The target is a PIN domain-containing protein from Pseudomonadota bacteria. The site of interest is a mostly helical surface that mixes hydrophobic and polar side chains.

Target sequence: MSAASTLVLLDTNAYLRLAKRVRPMLGVGFGQKNYVLTILKDVEEEVHRSGALKFKFPWFDGEDLAAERVAKQVRLSADEKGQLEAAQSVLRGWVLTNPTVYTTAGRSPPSSTDCRVLAFGQIRDAIVVTDDLGMHKLAQDFGIAVWHGHELLKKMLTAKLITNEQVKSIFEALELNGDLTETWRQAKHIAFLKLFGRG

The starting binder is a 120-residue nanobody: EVQLVESGGGLVKPGGSLRLSCAASGFTSSPALMAWFRQAPGKEREFVSAIPRNGNTAYADSVKGRFTISRDNAKNSLYLQMNSLRAEDTAVYYCAARESKYRGLLFKYWGQGTLVTVSS

The two are predicted to dock like this:
Amino acid sequence: MSAASTLVLLDTNAYLRLAKRVRPMLGVGFGQKNYVLTILKDVEEEVHRSGALKFKFPWFDGEDLAAERVAKQVRLSADEKGQLEAAQSVLRGWVLTNPTVYTTAGRSPPSSTDCRVLAFGQIRDAIVVTDDLGMHKLAQDFGIAVWHGHELLKKMLTAKLITNEQVKSIFEALELNGDLTETWRQAKHIAFLKLFGRG
Amino acid sequence: EVQLVESGGGLVKPGGSLRLSCAASGFTSSPALMAWFRQAPGKEREFVSAIPRNGNTAYADSVKGRFTISRDNAKNSLYLQMNSLRAEDTAVYYCAARESKYRGLLFKYWGQGTLVTVSS
């Protein structure tokens, strides 16, 4: 990983949204700031632990994708692992002491795994991609850079890493799955006006 | 040069109390966040409590209600009042601090630690 690159860490949902449609994806530099997409090993564990995710995304364990993840996922030194765990523990303790601040619309506050993702953003000065609003609030409070999935998608499209057809396919999948949140719906007709027009 | 020096560790019986201190020097302004961590033999380092320059404190579930974190911004000192101590609280306790800016490591600076032993 070049010292000039800016790491962009995908949470599990952000990875799953892109990985079927964008190949290769991890470790590919794009944009003027040389963004490089990556994941933590935790993505493997989360998908494999969930029968529902394995059923919904049977392509996840395809040889090419699995090899890409092994080759391109983040590697941490022993010292960095210690720093990550410390940061993760602080963020989780903060959430548990202040749960009403990080609870939105009946959704649980950020989990220990969510805090680990944000902690990585702090440790490596990386941008975290998530649509979880509690994670956004926690990131704001600790000065951790965070994007919504549609913000990443727009940057990838602008850099020509993905096509208009891939963007349309991703939005269609979100609509079919009931995952097109209000922020995504607004982005569809503002940031992606050229593709979708006004709503 | 930034330095964090813990003190106040020692031997105490279960149910007892102990007060840890951390003196911070070399900062150009008060640290944005200060925290206590602990590490028992053979275990990974564990978050205990954190306190920002301003705002709400945070505690690990295992110490909530028994430990109280405080800080003196004028002296750049951090404190941990530990009550109702249990054998499980036996560990080396570390002070940690974050610089004023949010970029970089959450806790850049660490002390050398002070040993707390809870034993009959």
């Amino acid at each position: 990983m070049s010292a000039a690159s800016t790491l962009v860490l995908l949470d599990t949902n952000a990875y799953l949204r892109l990985a079927k449609r964008v190949r290769p994806m991890l470790g590919v530099g794009f944009g003027q700031k040389n963004y490089v997409l990556t994941i933590l090993k935790d993505v493997e564990e989360e998908v494999h632990r969930s029968g529902a995710l394995k059923f919904k995304f049977p392509w996840f364990d395809g040889e090419d994708l699995a090899a890409e993840r092994v080759a391109k996922q983040v590697r941490l030194s022993a010292d960095e692992k210690g720093q990550l765990e410390a940061a993760q523990s602080v963020l989780r303790g903060w959430v548990l002491t202040n749960p009403t601040v990080y609870t939105t619309a009946g959704r649980s506050p950020p989990s220990s795994t969510d805090c680990r993702v944000l902690a990585f953003g702090q440790i490596r000065d990386a941008i975290v991609v998530t649509d979880d609003l509690g994670m956004h609030k926690l990131a704001q409070d600790f000065g951790i850079a965070v994007w919504h999935g549609h913000e990443l998608l727009k940057k990838m499209l602008t850099a020509k890493l993905i096509t208009n057809e891939q963007v349309k396919s991703i939005f269609e999948a979100l609509e079919l799955n009931g995952d097109l949140t209000e922020t995504w719906r607004q982005a569809k007709h503002i940031a992606f006006l050229k593709l979708f027009g006004r709503g | 040069e930034v330095q964090l020096v813990e003190s106040g560790g020692g031997l105490v019986k279960p149910g007892g109390s102990l007060r840890l201190s951390c003196a911070a020097s070399g900062f150009t302004s008060s640290p944005a966040l200060m925290a206590w961590f602990r590490q028992a033999p053979g275990k990974e380092r564990e978050f205990v409590s954190a306190i920002p320059r301003n705002g709400n404190t945070a505690y690990a579930d295992s110490v909530k209600g028994r430990f109280t974190i405080s800080r003196d911004n004028a002296k750049n000192s951090l404190y941990l009042q530990m009550n109702s101590l249990r054998a499980e609280d036996t560990a080396v306790y570390y002070c940690a601090a974050r610089e004023s800016k949010y970029r970089g490591l959450l806790f850049k600076y660490w002390g050398q630690g002070t040993l707390v032993t809870v034993s009959s």

The site includes a helical stretch from target Gln83 to Thr97, with Val90 and Trp94 along it, and the nearby Asn98, Gln122, Ile123, Asp125 and Phe142. Numbering is sequential along each chain, not an antibody scheme, and CDR1, CDR2 and CDR3 are the binder's variable loops.

Structures and outcomes alike are computed, so each verdict reflects a predicted interface rather than a measured affinity. Every step mutates the best design so far and is compared with it.

Problem: What do A50V in CDR2 and F107M in CDR3 do together?

Solution: They are predicted to weaken binding and are dropped. One adds a branched side chain, and the other trades an aromatic ring for a flexible chain. Neither the start nor the variant can be placed reliably on the target, so contacts offer no explanation.

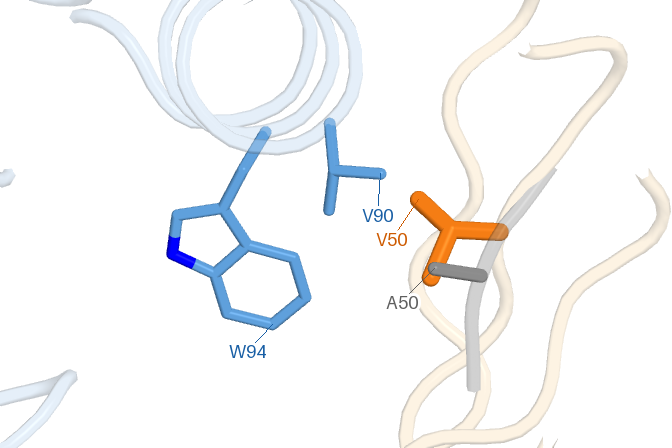
A50V is shown with target Val90 and Trp94, with the old side chain gray, the new one orange and the target's residues blue. Throughout, dashed lines are the polar contacts of just the one model drawn; the text counts only contacts that most of the models share.

Problem: How does Y102D in CDR3 fare?

Solution: Predicted binding stays about the same, and the start is kept. Replacing a large aromatic with a short acid is a substantial chemical change, but the binder's placement is uncertain with either.

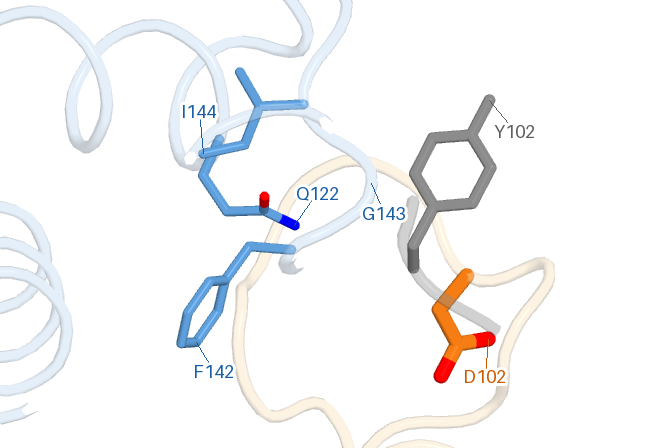
Y102D is shown with target Gln122, Phe142, Gly143 and Ile144.

Problem: What comes of A58S in CDR2?

Solution: This mutation is predicted to weaken binding and is set aside. Serine adds only a hydroxyl group, and without a dependable model of the complex, the reason that matters is unclear.

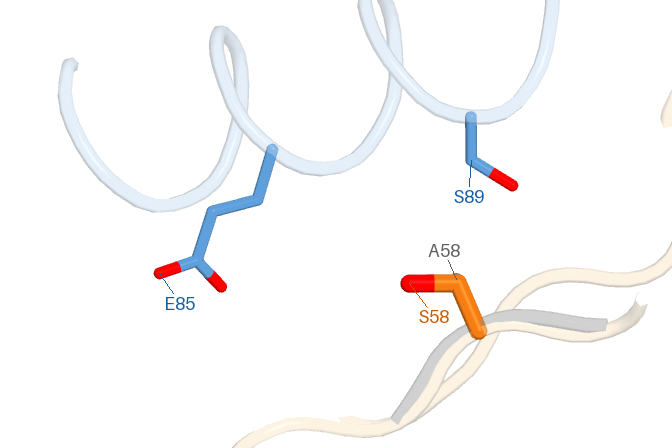
A58S appears with target Glu85 and Ser89, the old binder overlaid on the new pose.

Problem: What about L33P in CDR1 with G104N in CDR3?

Solution: Binding is predicted to weaken, so neither is kept. Gaining a proline and losing a glycine both restrict the shapes a backbone can take, though no reliable contacts show whether that is the cause.

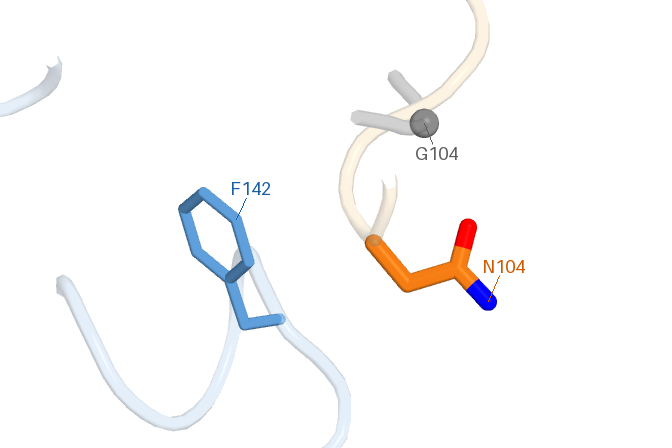
G104N appears with target Phe142, the old binder overlaid on the new pose.

Problem: How do R103K and L105H, both in CDR3, affect the design?

Solution: They leave predicted binding essentially unchanged and are not adopted. Lysine preserves the positive charge, while histidine makes a hydrophobic position more polar. The binder still has no settled place on the target.

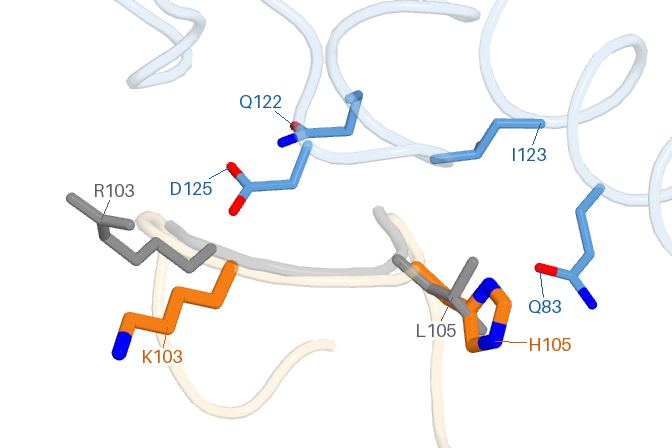
L105H and R103K are shown with target Gln83, Gln122, Ile123 and Asp125.

Problem: What happens when CDR3 takes R103H, L105W and F107W?

Solution: The trio is predicted to weaken binding and is discarded. Two tryptophans offer plenty of surface to bury, yet no well-defined interface emerges, and no single mutation can be blamed.

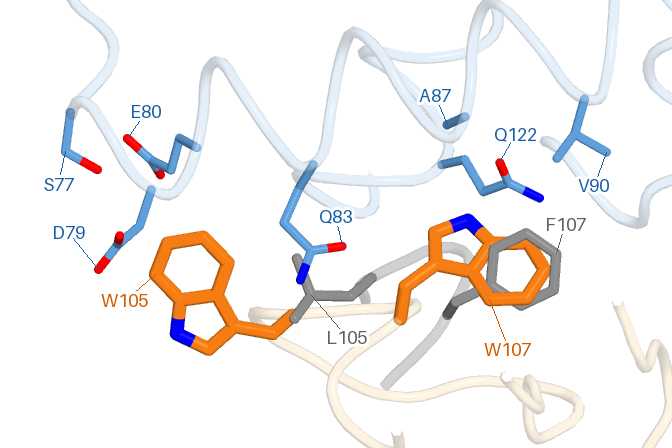
L105W and F107W appear with target residues including Gln83, Ala87, Val90 and Gln122, the old binder overlaid on the new pose.

Problem: How does A58K in CDR2 combine with R98L and Y102R in CDR3?

Solution: The prediction is weaker binding, and the start stays. Positive charge is added at two positions and removed at another, but the placement is too uncertain to say what those charges meet.

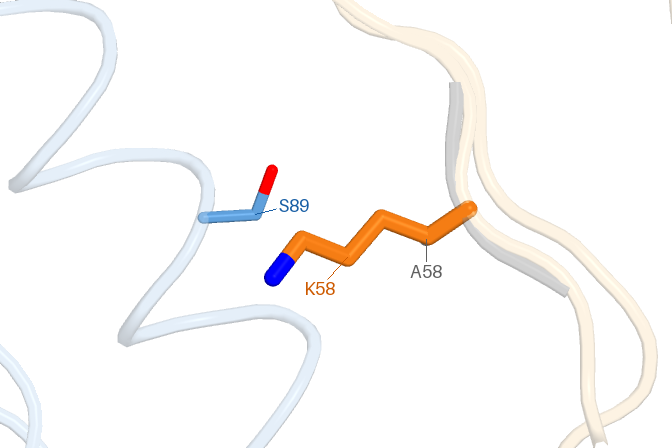
A58K appears with target Ser89, the old binder overlaid on the new pose.

Problem: What if A58G accompanies Y102D?

Solution: Predicted binding holds about level, and the pair is not carried forward. Since Y102D alone is also neutral, the methyl group of binder Ala58 seems dispensable here, although there are no trustworthy contacts to check.

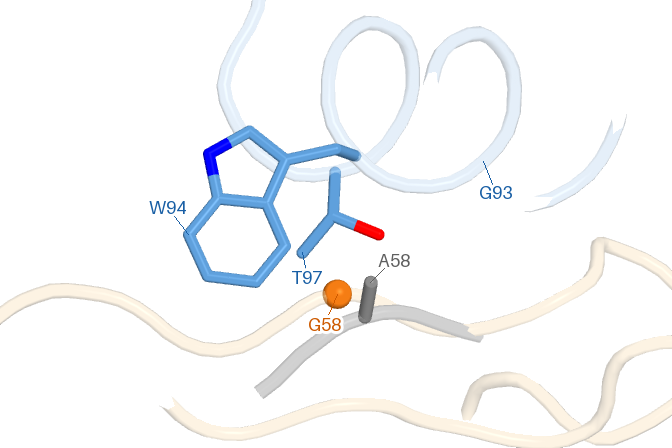
A58G is shown with target Gly93, Trp94 and Thr97.

Problem: What follows from N56W and A58H in CDR2, plus R98F in CDR3?

Solution: Together they are predicted to weaken binding and are dropped. Each introduces a ring, but the binder remains poorly located, leaving the loss unexplained.

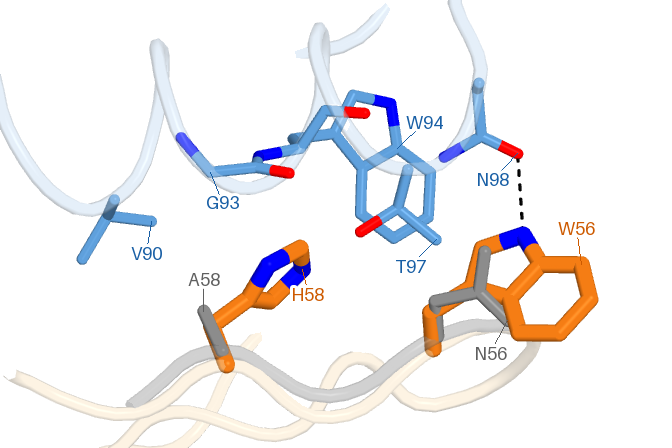
N56W and A58H appear with target Val90, Gly93, Trp94, Thr97 and Asn98, the old binder overlaid on the new pose.

Problem: How do L33V in CDR1 and A50L and A58T in CDR2 fare?

Solution: Modelled binding weakens, so the start remains the best design so far. One side chain shrinks while two alanines grow. Crowding is conceivable, but no reliable structure demonstrates it.

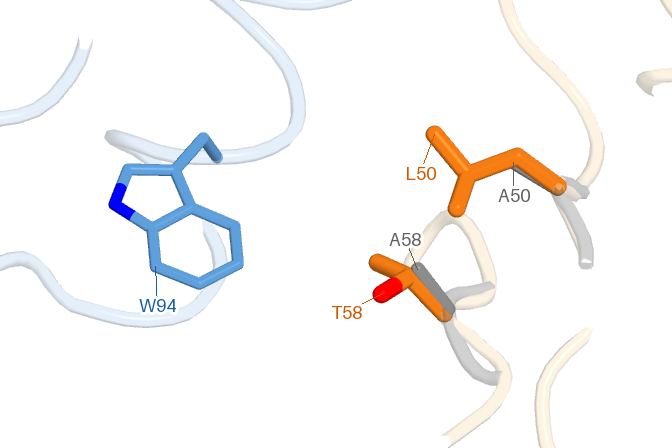
A58T and A50L appear with target Trp94, the old binder overlaid on the new pose.

Problem: What does R98K, at the base of CDR3, do alone?

Solution: It makes little difference to predicted binding and is not kept. Binder Lys98 rests against target Gln122, whereas the start has no dependable contacts. Lysine retains the charge and seems an adequate substitute here, but a visible contact need not mean a gain.

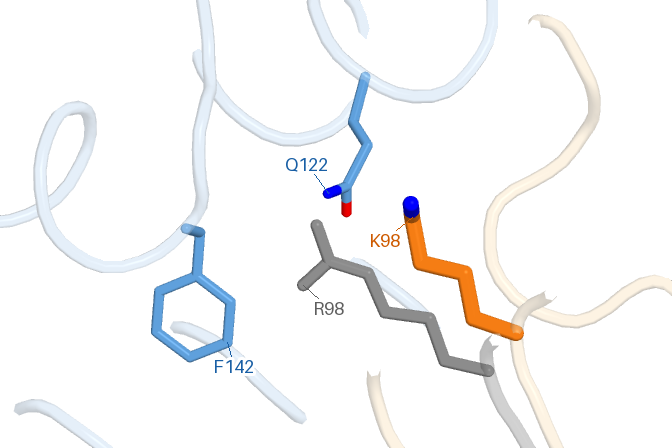
R98K is shown with target Gln122 and Phe142.

Problem: What about A50S and Y59E in CDR2, with R98Y in CDR3?

Solution: This set is predicted to weaken binding and is left behind. It makes the binder more negative by adding an acid and removing a base. With neither design clearly positioned, the cause stays open.

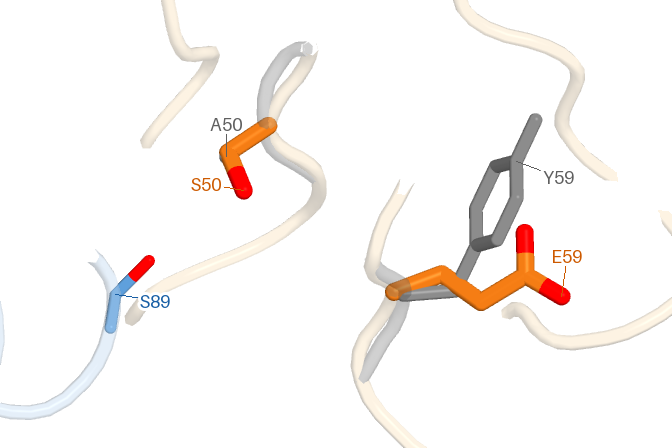
A50S and Y59E appear with target Ser89, the old binder overlaid on the new pose.

Problem: What is the effect of L106P in CDR3?

Solution: It is predicted to strengthen binding greatly, and this variant becomes the best design so far. The previously uncertain binder now has a defined position, with its Pro106 against target Ala87, Gln122 and Ile123. Proline offers a compact nonpolar ring and restricts the backbone, so it may favor a loop shape that fits this patch.

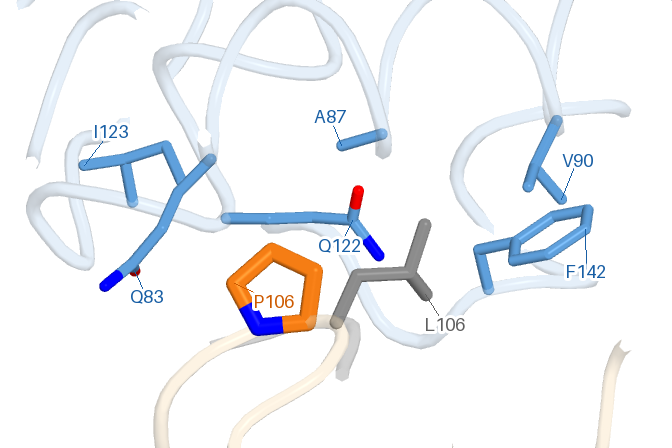
L106P is shown with target Gln83, Ala87, Val90, Gln122, Ile123 and Phe142.

Problem: How do P52N and N56R in CDR2 work alongside L105A in CDR3?

Solution: Binding is predicted to strengthen, and all three carry forward. Binder Asn52 touches target Trp94, as the proline did. Position 56 shifts from target Asn98 to Trp94, where arginine's long side chain can lie against the broad ring. Ala105 only grazes target Gln83, which the leucine packed against. Fuller coverage of Trp94 may explain the gain, but the mutations are not tested separately.

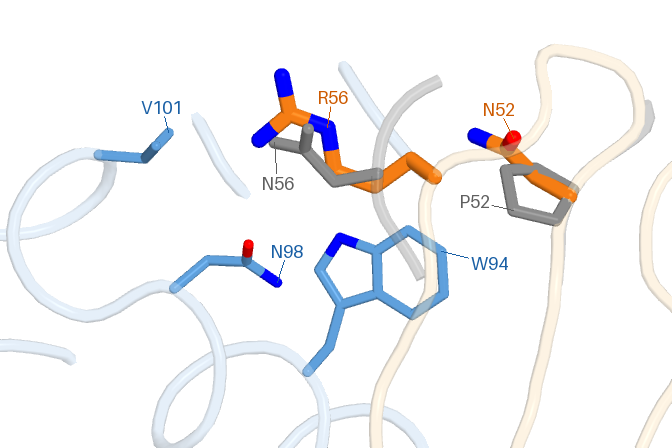
N56R and P52N are shown with target Trp94, Asn98 and Val101.

Problem: What happens with Y102D and P106L, which restores the original leucine?

Solution: The pair is predicted to strengthen binding and gives a new best design so far. Binder Tyr102 lay against target Gly143, while Asp102 uses its backbone to hydrogen bond with target Gln122. Leu106 keeps the proline's contacts with target Ala87 and Gln122 and exchanges Ile123 for Val90, a suitable hydrophobic partner.

Elsewhere, binder Arg56 gains packing and a hydrogen bond with target Asn98, and binder Arg98 gains a hydrogen bond to target Gln122. Binder Lys101 lets go of target Gln140 and Asp141, and the backbone of binder Phe107 loses its bond to target Gln83. Context appears to matter: Y102D is neutral in the starting design, and the proline that helps there is no longer required.

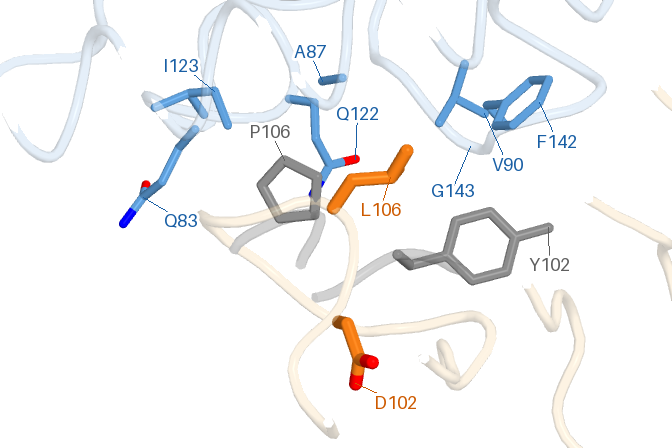
P106L and Y102D are shown with target residues including Ala87, Val90, Gln122, Ile123 and Gly143.

Problem: What do K101P and G104K do in CDR3?

Solution: They are predicted to weaken binding and are dropped. Position 101 has no steady target contact either way. Binder Gly104 hydrogen bonds through its backbone to target Gln122, including that residue's backbone, whereas Lys104 merely brushes Gln122 and Ile123. Binder Ala105 also loses its contact with target Gln83, though Leu106 picks up target Phe142. Glycine probably permits a close approach that lysine cannot, but the new proline could also distort the loop.

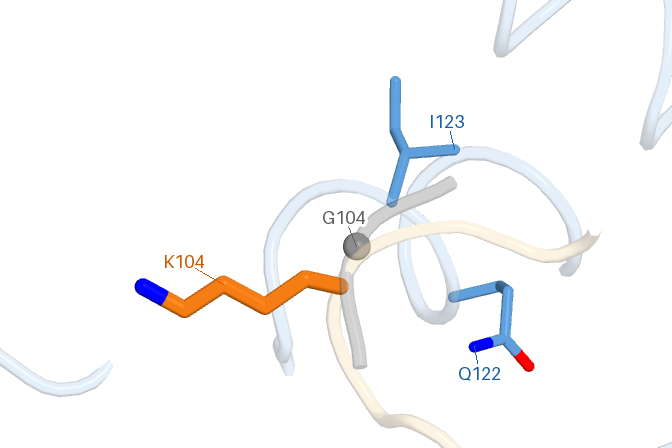
G104K is shown with target Gln122 and Ile123.

Problem: How does the design respond to R56N and A58V in CDR2?

Solution: Predicted binding weakens sharply, so neither is kept. Binder Asn56 still touches target Trp94 but lacks arginine's packing and hydrogen bond with target Asn98. Val58 reaches target Gly93 and Thr97 as well as Trp94, the alanine's partner. Meanwhile, binder Tyr59 loses its backbone hydrogen bond to target Thr97, and framework Phe37 separates from target Val90. Valine may wedge the binder away from the helix, although its effect cannot be separated from the loss of arginine.

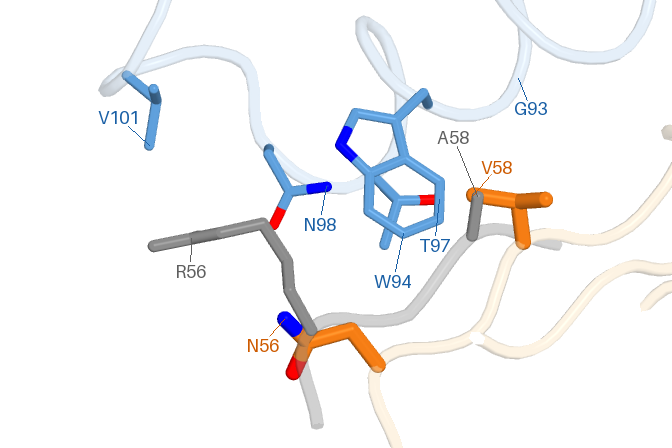
A58V and R56N are shown with target Gly93, Trp94, Thr97, Asn98 and Val101.

Problem: What comes of A58F and Y59R in CDR2, with A105T in CDR3?

Solution: They are predicted to weaken binding greatly and are discarded. Beforehand, binder Ala58 touches target Trp94, the Tyr59 backbone bonds to target Thr97, and Ala105 meets target Gln83. Afterwards, the binder cannot be placed reliably at all. Phenylalanine may be too bulky so near the helix, but either companion mutation could contribute.

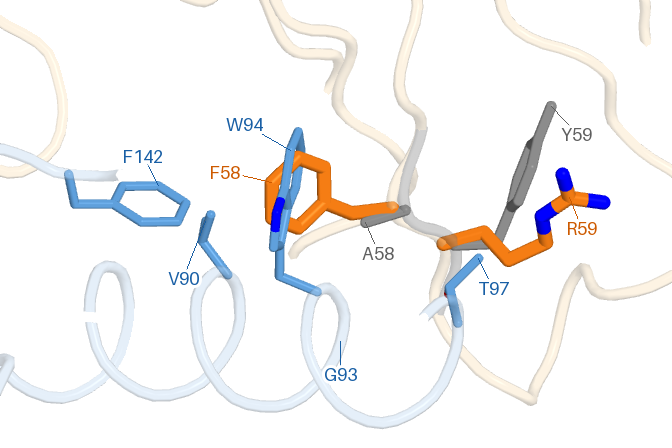
A58F and Y59R appear with target Val90, Gly93, Trp94, Thr97 and Phe142, the variant overlaid on the earlier design's pose.

The best design overall comes from the step pairing Y102D with P106L. It differs from the start by P52N, N56R, Y102D and L105A, and is predicted to bind far more strongly, through a confidently modelled interface.

Final sequence: EVQLVESGGGLVKPGGSLRLSCAASGFTSSPALMAWFRQAPGKEREFVSAINRNGRTAYADSVKGRFTISRDNAKNSLYLQMNSLRAEDTAVYYCAARESKDRGALFKYWGQGTLVTVSS

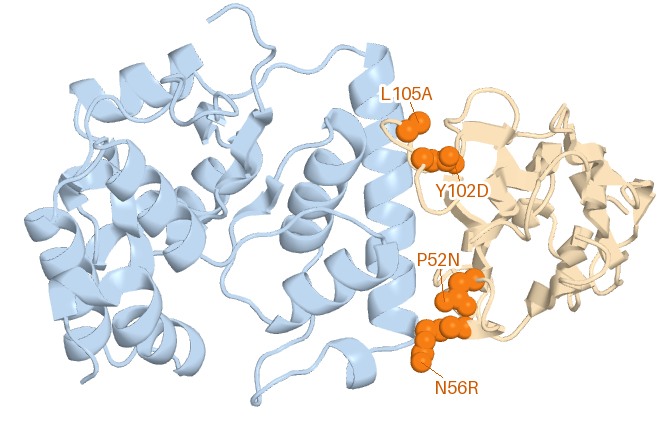
The whole final complex is shown with the target pale blue, the binder pale orange and the side chains that differ from the start as orange spheres.

The predictions favor a binder that surrounds target Trp94, here using Leu33, Ala50, Asn52, Arg56 and Ala58. A long hydrogen bond donor suits position 56, where it also reaches target Asn98, while the backbones of binder Thr57 and Tyr59 bond to target Asn98 and Thr97, respectively. Target Val90 takes hydrophobic partners: framework Phe37 and Phe47, and CDR3 Leu106 and Phe107.

The polar side of the interface centers on target Gln122, which hydrogen bonds with binder Arg98 and the backbones of Asp102 and Gly104. Binder Arg98 also bonds to the backbone of target Phe142, and the positive Arg103 forms a salt bridge with target Asp125. A small alanine suffices at binder position 105.

What the predictions disfavor is bulk where the binder comes close. Every variant that enlarges Ala50, Ala58 or Gly104 is predicted to bind more weakly, as is every one that removes the positive charge at binder position 98, though nearly all carry other mutations too. The favored pattern keeps 50 and 58 small, 104 a glycine and 98 basic, leaving the binder's backbone room to reach its partners.